Client: The target is enoyl-CoA hydratase, or possibly one domain of it: MANQLFLAFYKGSGGSLWDKLIDLIIRKTTRGKYSHCELVIAKTEFITGTHYEYETTYHCYTSSPRDGGVRCKVIDSRTGDWDLLPINSSLEQQILTYYAQTKGARYDYCGALGVILGIKQKRSKYFCSEWCFNAITGRTDGWRFSPNQLAVIFKGIYHDKFTGACYV

The starting design is a 65-residue minibinder: NEEDEEDFLDMIAVLLGPPEKSEEIIEAAKKEPGFTDKELEKVREKAPEFAERYEEYKKKHGLDN

Predicted complex (target, then binder):
């Protein structure tokens, strides 16, 4: 059973005062409703001991300022704080390979400013949209893009090609 | 780590240190759920520190004119 993949865009507010302020500033300076983004692998598994129940867990990958860098964790994306864009399921192994190569890299605070100012970030650190763009495309120039820009770029590509059924 | 903390503080200083920026963000935050008056007052209390660090950041990076 192939896993469903998404690019998830955060539109909520939570965490410490400083977390909430950074999210607000990113939304205002990048002129959109998204302050953060993650790649999501939705894994649906049969629940042992039942014949008719499945459980879906959402494994979310990004460079997170709240978590100090590149990491994976399970998040319940059904809470309404996220907009999910389906992406090509064939990207799973590419994303996992990129994650293995970058896991534990620190968050790039200067890169968040660099998206606004057009300045290339430090090589060993990642901003969330930079990480997601590089993971999807295999490129290294994701430092150029904010979460709001990724929403425009990838919604145009995948939304247009996604005119029928979605395996979710 | 200490480098990440310095980078974070530099980011805050650039975003909130210029004279009107802390008040602009406080006004924007008042329009959203999830910020308390106590939290926003803490931002106002910290604004001079952000402004001081912003002036230092400009000098360090050759941006003061």

How does it sit?

Consultant: Every structure and outcome here is a computed prediction, plausible but unmeasured. The binder's first helix lays Phe8, Met11, Ile12, Val14, Leu15 and Leu16 across a hydrophobic patch formed by target Ile22, Ile25, Tyr109 and Leu113. Binder Phe35 and the third helix cover target Leu17, Trp18, Leu21 and Leu24. Around the edges, acidic binder residues pair with target Lys20, Arg27, Arg106, Lys122 and Lys125.

Client: What happens to binding in the first trial, p.Leu15Ala + p.Val43Ile?

Consultant: It is predicted to go up, making this the current lead. In the first helix, binder Ala15 keeps target Ile25 but gives up Leu113. In the third, Ile43 meets target Leu17 as valine did. Binder Ala28 gains target Leu24, while binder Ile12 loses target Ile22. The helices may settle differently, but the contacts do not clearly explain the gain.

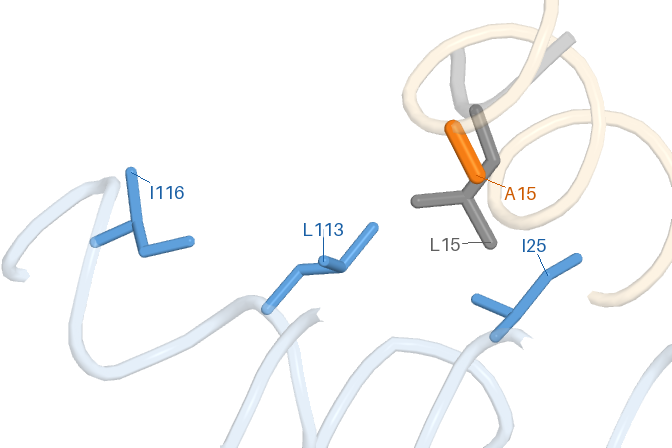
The site of p.Leu15Ala beside target Ile25, Leu113 and Ile116, with the old side chain gray, the new one orange and target residues blue. In every panel, a dashed line is a polar contact in that particular model; the description keeps to bonds found in a majority of the models.

Client: Would you expect p.Asn1Glu + p.Glu32Leu + p.Phe35Val to destabilise the complex?

Consultant: Yes, the prediction is a less stable complex. Binder Phe35, in a loop, spans target Leu17, Lys20, Leu21 and Leu24, whereas valine reaches only Leu17. Leu32 trades a salt bridge to target Arg27 for contact with Ser13 and Leu24, and Glu1 finds no steady partner. Binder Glu39 also loses its salt bridge to target Lys20. Lost ring coverage and lost charge pairs could both contribute.

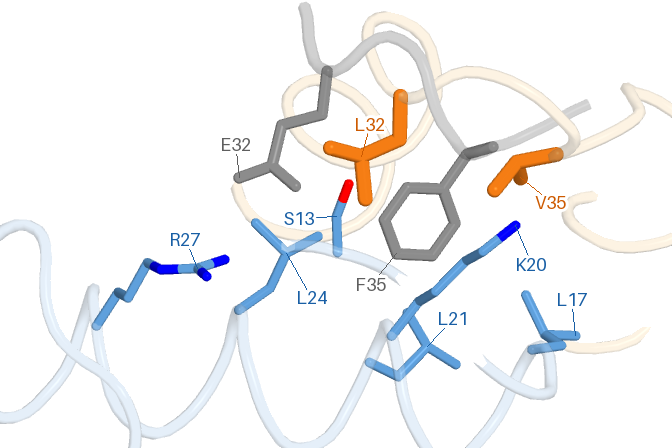
The mutations p.Phe35Val and p.Glu32Leu near target Leu17, Lys20, Leu21, Leu24 and Arg27.

Client: Which way does p.Phe8Trp + p.Phe35Ile shift affinity?

Consultant: Downward, in the prediction. Binder Trp8 keeps target Trp18 and Tyr109 but loses Ile22, and Ile35 touches only target Lys20. As with valine, a branched side chain at 35 seems unable to cover the leucines that a flat ring reaches, though Trp8 may share the blame.

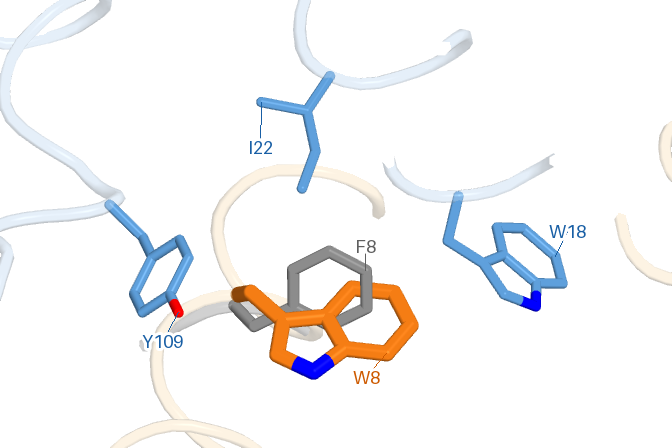
The mutation p.Phe8Trp beside target Trp18, Ile22 and Tyr109.

Client: What happens to binding with p.Phe8Tyr + p.Asp10Trp?

Consultant: It is expected to fall. Binder Tyr8 keeps phenylalanine's partners, target Trp18, Ile22 and Tyr109. Asp10 only grazes target Cys110, and tryptophan there makes no lasting contact, so its bulk seems wasted. Binder Asp4 loses a salt bridge to target Lys125, but the cause of the drop is unclear.

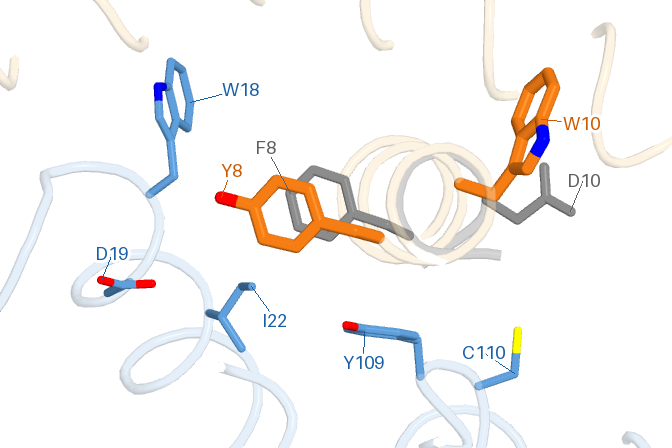
The mutations p.Phe8Tyr and p.Asp10Trp near target Trp18, Ile22, Tyr109 and Cys110.

Client: Would p.Glu3Tyr + p.Asp7His + p.Gly34Leu destabilise the complex?

Consultant: Yes, severely according to the model, which can no longer place the binder reliably. In the current lead, binder Glu3 and Asp7 both pair with target Lys125, and the backbone of Gly34 hydrogen-bonds to target Lys20. Removing both acids probably weakens that anchor, and leucine may strain a loop shaped around glycine.

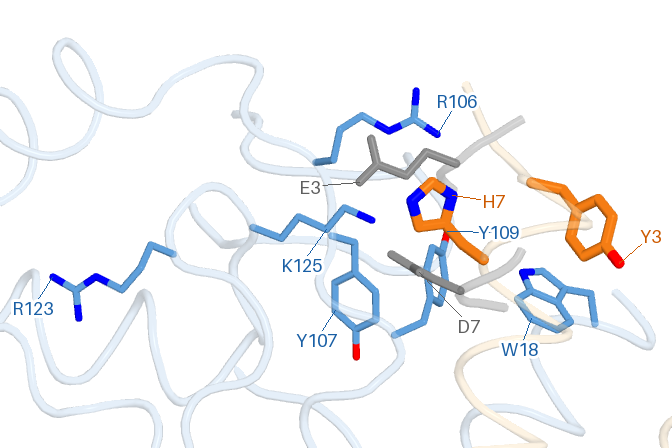
The mutations p.Asp7His and p.Glu3Tyr near target Arg106, Tyr109 and Lys125.

Client: Predict the direction in which p.Met11Phe + p.Ile12Phe shifts affinity.

Consultant: Upward; predicted affinity rises, and both mutations join the current lead. Binder Ile12 only brushes the target, but Phe12 lies against target Trp18, Leu21, Ile22 and Ile25. Phe11 keeps methionine's contacts with target Ile22 and Leu113, exchanging Tyr109 for Ile25 and Ala112. Binder Leu16 also reaches target Ile25, while Phe8 loses Ile22. The neighbouring rings probably bury more of the hydrophobic patch.

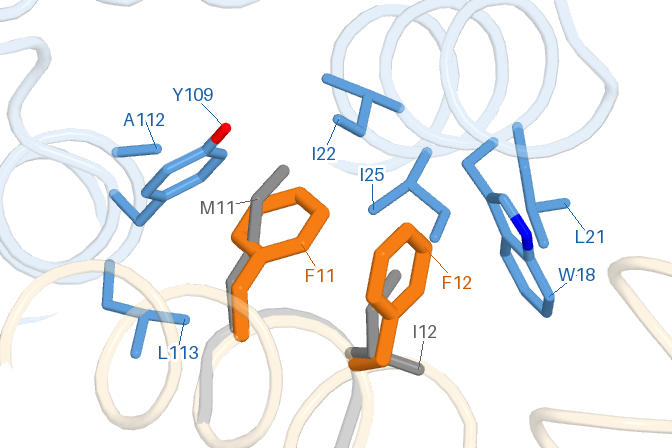
The mutations p.Met11Phe and p.Ile12Phe among target Trp18, Leu21, Ile22, Ile25 and Leu113.

Client: How does binding respond to p.Asp4Asn + p.Phe11Ile + p.Ile25Pro?

Consultant: It is predicted to fall sharply, with no dependable binding mode. Binder Asn4 lacks the charge that pairs aspartate with target Arg106 and Lys125, and Ile11 removes a ring from the patch. Binder Ile25 normally touches the target's own Ile25, and proline there may disrupt the second helix. Any of these could be responsible.

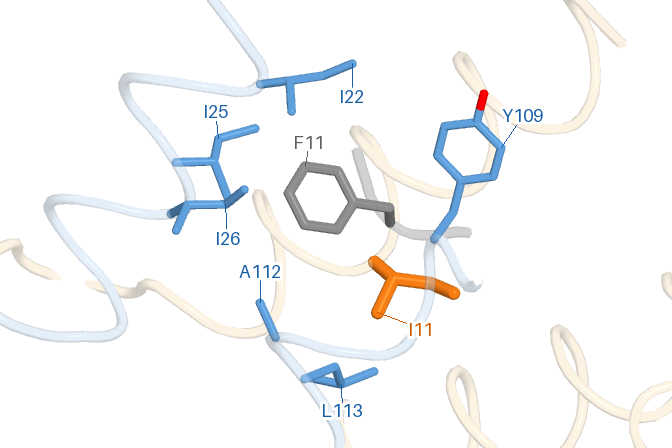
The mutation p.Phe11Ile near target Ile22, Ile25, Ala112 and Leu113.

Client: Would you expect p.Phe12Trp + p.Tyr57Val to destabilise the complex?

Consultant: Yes, computed stability declines. Binder Trp12 meets the same residues as phenylalanine, but binder Phe8 and Phe50 lose target Trp18, and Leu16 loses target Ile25. The larger ring may push its neighbours away. Binder Tyr57 hardly reaches target Leu113 and valine makes no steady contact, although that change could affect the binder's own fold.

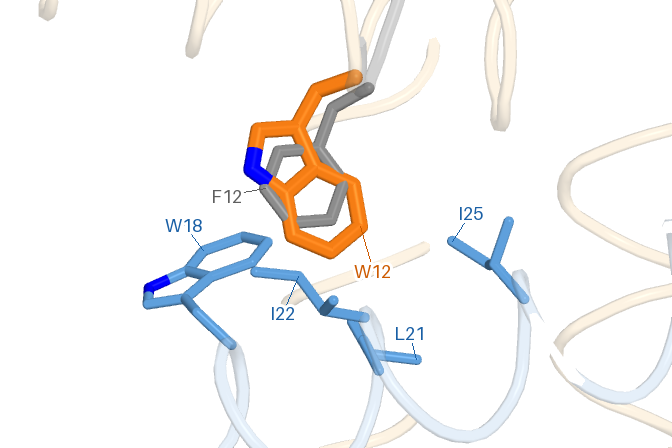
The mutation p.Phe12Trp beside target Trp18, Leu21, Ile22 and Ile25.

Client: Which way does p.Phe11Glu + p.Glu39Asp move affinity?

Consultant: Far downward, by prediction. Binder Glu11 leaves target Ile22, Ile25, Ala112 and Leu113 and touches only Tyr109. Asp39 preserves both the contact with target Leu17 and the salt bridge to Lys20. That points toward position 11, where a charge is a poor match for the oily surroundings.

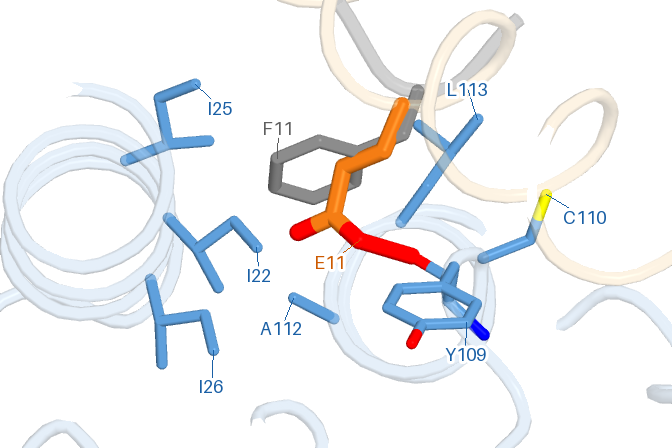
The mutation p.Phe11Glu near target Ile22, Ile25, Tyr109, Ala112 and Leu113.

Client: What happens to binding in the p.Phe12Val + p.Ala15Met variant?

Consultant: It goes down in the model. Binder Met15 extends beyond target Ile25 to Leu113 and Ile116, but Val12 loses all steady contact, and Asp4 loses its salt bridge to target Lys125. Methionine's extra reach apparently cannot make up for these losses.

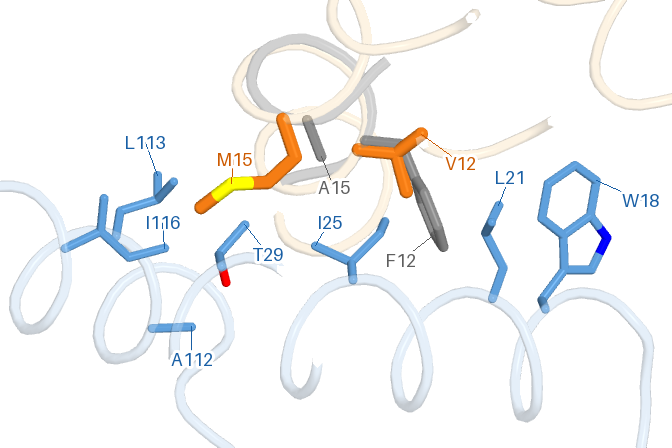
The mutations p.Ala15Met and p.Phe12Val near target Trp18, Leu21, Ile25, Leu113 and Ile116.

Client: Would p.Asp7Lys + p.Glu39Arg destabilise the complex?

Consultant: Yes, greatly; the predicted placement becomes unreliable. Binder Asp7 pairs with target Lys125, and Glu39 with target Lys20. Reversing both charges would turn attraction into repulsion on either side of the patch, probably outweighing any relief from the closeness of Asp7 to target Asp108.

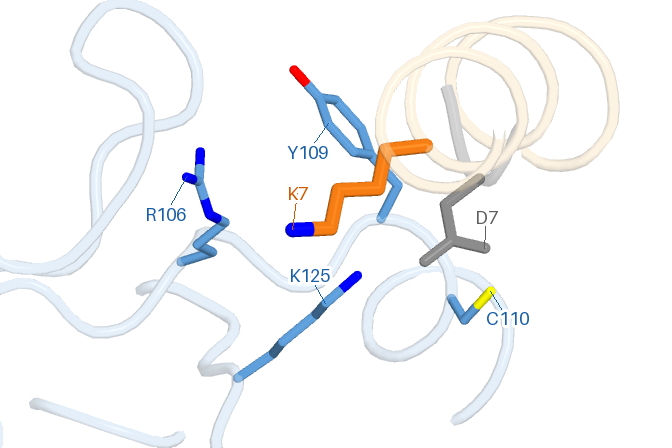
The p.Asp7Lys variant laid onto the earlier design's pose, near target Arg106, Tyr109, Cys110 and Lys125.

Client: Predict the direction in which p.Glu3Arg + p.Gly34Ser + p.Lys42Glu shifts affinity.

Consultant: Upward; affinity is expected to rise, and all three enter the current lead. Binder Arg3 gives up the salt bridge to target Lys125 and rests against Tyr109. Binder Asn1 now meets target Gly68 and Gly69 and hydrogen-bonds to the Val70 backbone, though Asp4 loses target Arg106. Ser34 keeps the backbone bond to target Lys20 and adds a hydrogen bond to Ser13. Glu42 touches target Leu17 as lysine did. The repositioned N-terminus and the serine's bond are both plausible sources of the gain.

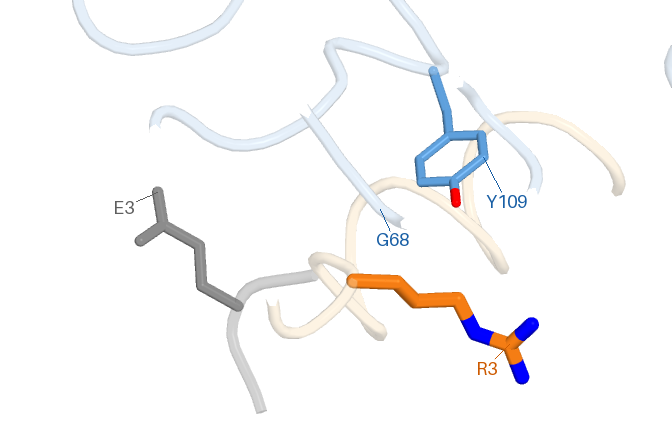
The site of p.Glu3Arg near target Gly68 and Tyr109, with the old binder laid onto the new pose.

Client: What does p.Ala28Asp + p.Glu42Ile do to binding?

Consultant: Predicted binding drops steeply, leaving no trustworthy pose. Binder Ala28, in the second helix, sits against target Leu24, where aspartate would press a charge onto a hydrophobic side chain. Ile42 looks compatible with target Leu17, so I suspect Asp28, but this trial cannot separate them.

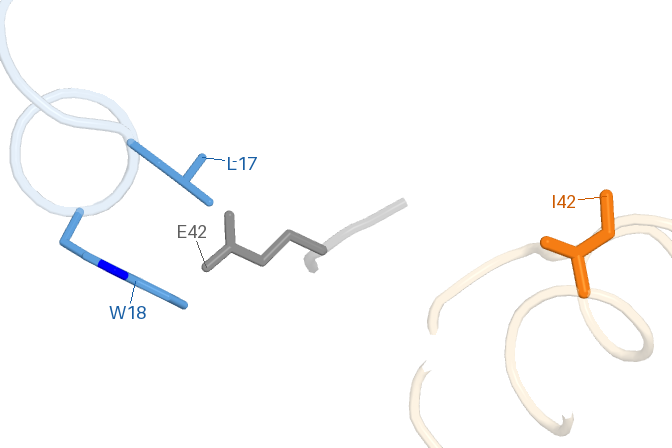
The p.Glu42Ile variant laid onto the earlier design's pose, beside target Leu17 and Trp18.

Client: Would you expect p.Arg3Glu + p.Phe12Ile to destabilise the complex?

Consultant: Yes, the modelled complex is less stable. Both mutations restore starting residues. Binder Glu3 pairs with target Lys122 and Lys125, and Asp4 regains Arg106, but Asn1 leaves target Gly68, Gly69 and Val70. Ile12 merely skims target Leu21 and Ile25. The recovered salt bridges seem not to repay the lost ring and N-terminal contacts.

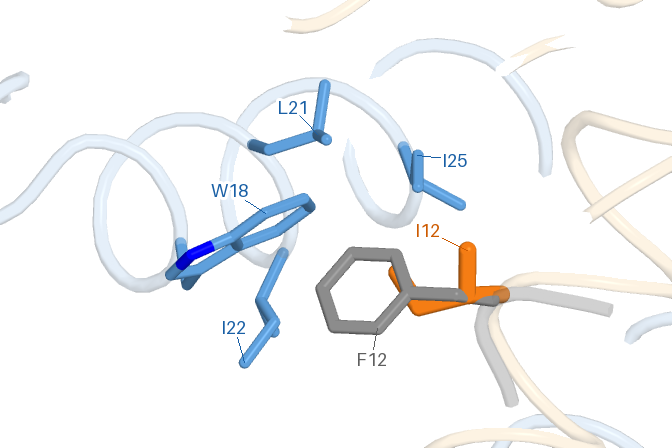
The mutation p.Phe12Ile beside target Trp18, Leu21, Ile22 and Ile25.

Client: In which direction does p.Asn1Asp + p.Phe50Val shift affinity?

Consultant: Downward, as computed. Binder Asn1 hydrogen-bonds to the backbone of target Gly69, Val70 and Ala105, whereas Asp1 has no stable contact, perhaps because its side chain cannot donate a hydrogen bond. In the third helix, Val50 falls short of target Trp18, which phenylalanine reaches. Either loss could matter.

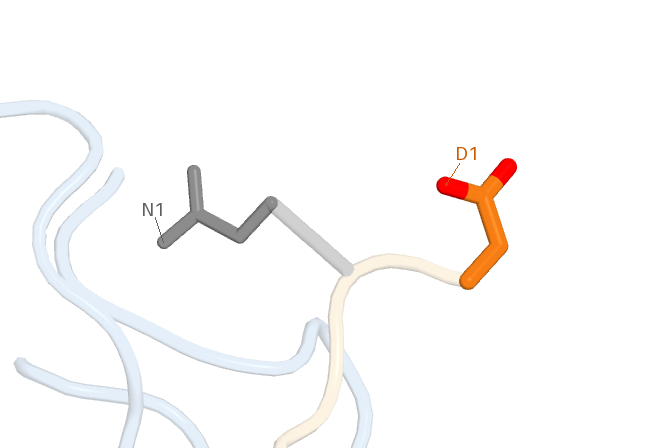
The site of p.Asn1Asp with the old binder laid onto the new pose and no target residue close enough to draw.

Client: What happens to binding with p.Phe11Val + p.Glu39Phe + p.Tyr57Phe?

Consultant: It is predicted to plunge, and the pose becomes uncertain. Binder Val11 is probably too short to span target Ile22, Ile25, Tyr109 and Leu113, and Phe39 cannot form a salt bridge with target Lys20. Binder Tyr57 has no steady target contact, making its replacement the least likely cause.

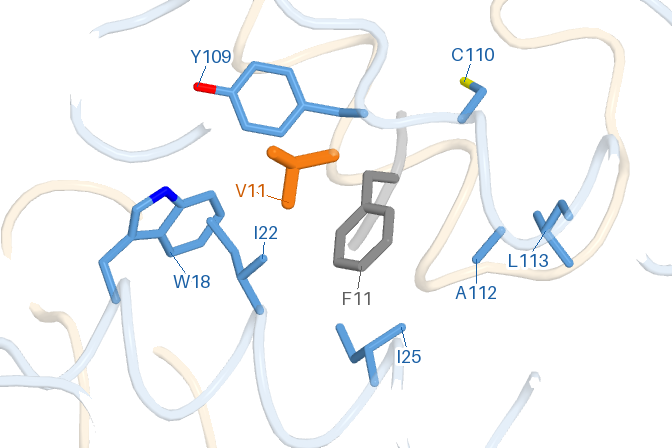
The mutation p.Phe11Val near target Ile22, Ile25, Tyr109 and Leu113.

Client: Which design comes out best overall?

Consultant: The one carrying p.Glu3Arg + p.Met11Phe + p.Ile12Phe + p.Leu15Ala + p.Gly34Ser + p.Lys42Glu + p.Val43Ile. It is predicted to bind far better than the start, with a confidently modelled interface: NERDEEDFLDFFAVALGPPEKSEEIIEAAKKEPSFTDKELEEIREKAPEFAERYEEYKKKHGLDN

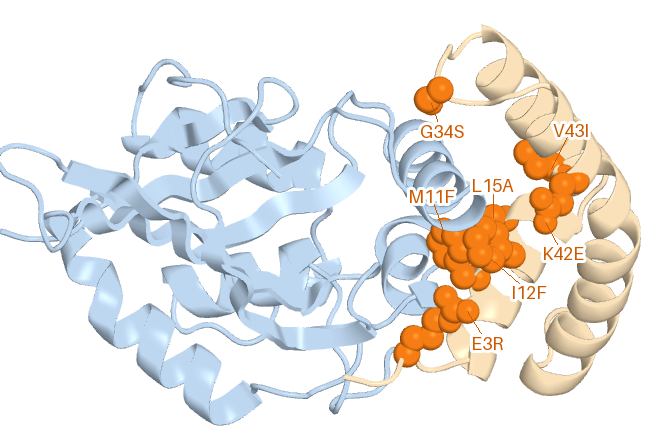
The whole final complex, with the target pale blue, the binder pale orange and side chains that differ from the start as orange spheres.

Client: So what does this target want from a binder?

Consultant: Mutations always came in groups, so individual preferences are inferences. The predictions favor phenylalanine at binder positions 8, 11 and 12, covering target Trp18, Leu21, Ile22, Ile25, Tyr109 and Leu113. They also favor it at 35, over target Leu17, Leu21 and Leu24, and at 50, against Trp18. Alanine suffices at 15 and 28, and isoleucine suits 43.

At the rim, they favor acids at binder positions 4 and 7 for target Lys125 and at 39 for Lys20, serine at 34 for target Ser13, and Asn1 with Arg3 to seat the N-terminus. They argue against shrinking those phenylalanines, enlarging 8 or 12 to tryptophan, placing charges at 11 or 28, putting proline in the second helix, or stripping the acids that face target Lys20 and Lys125.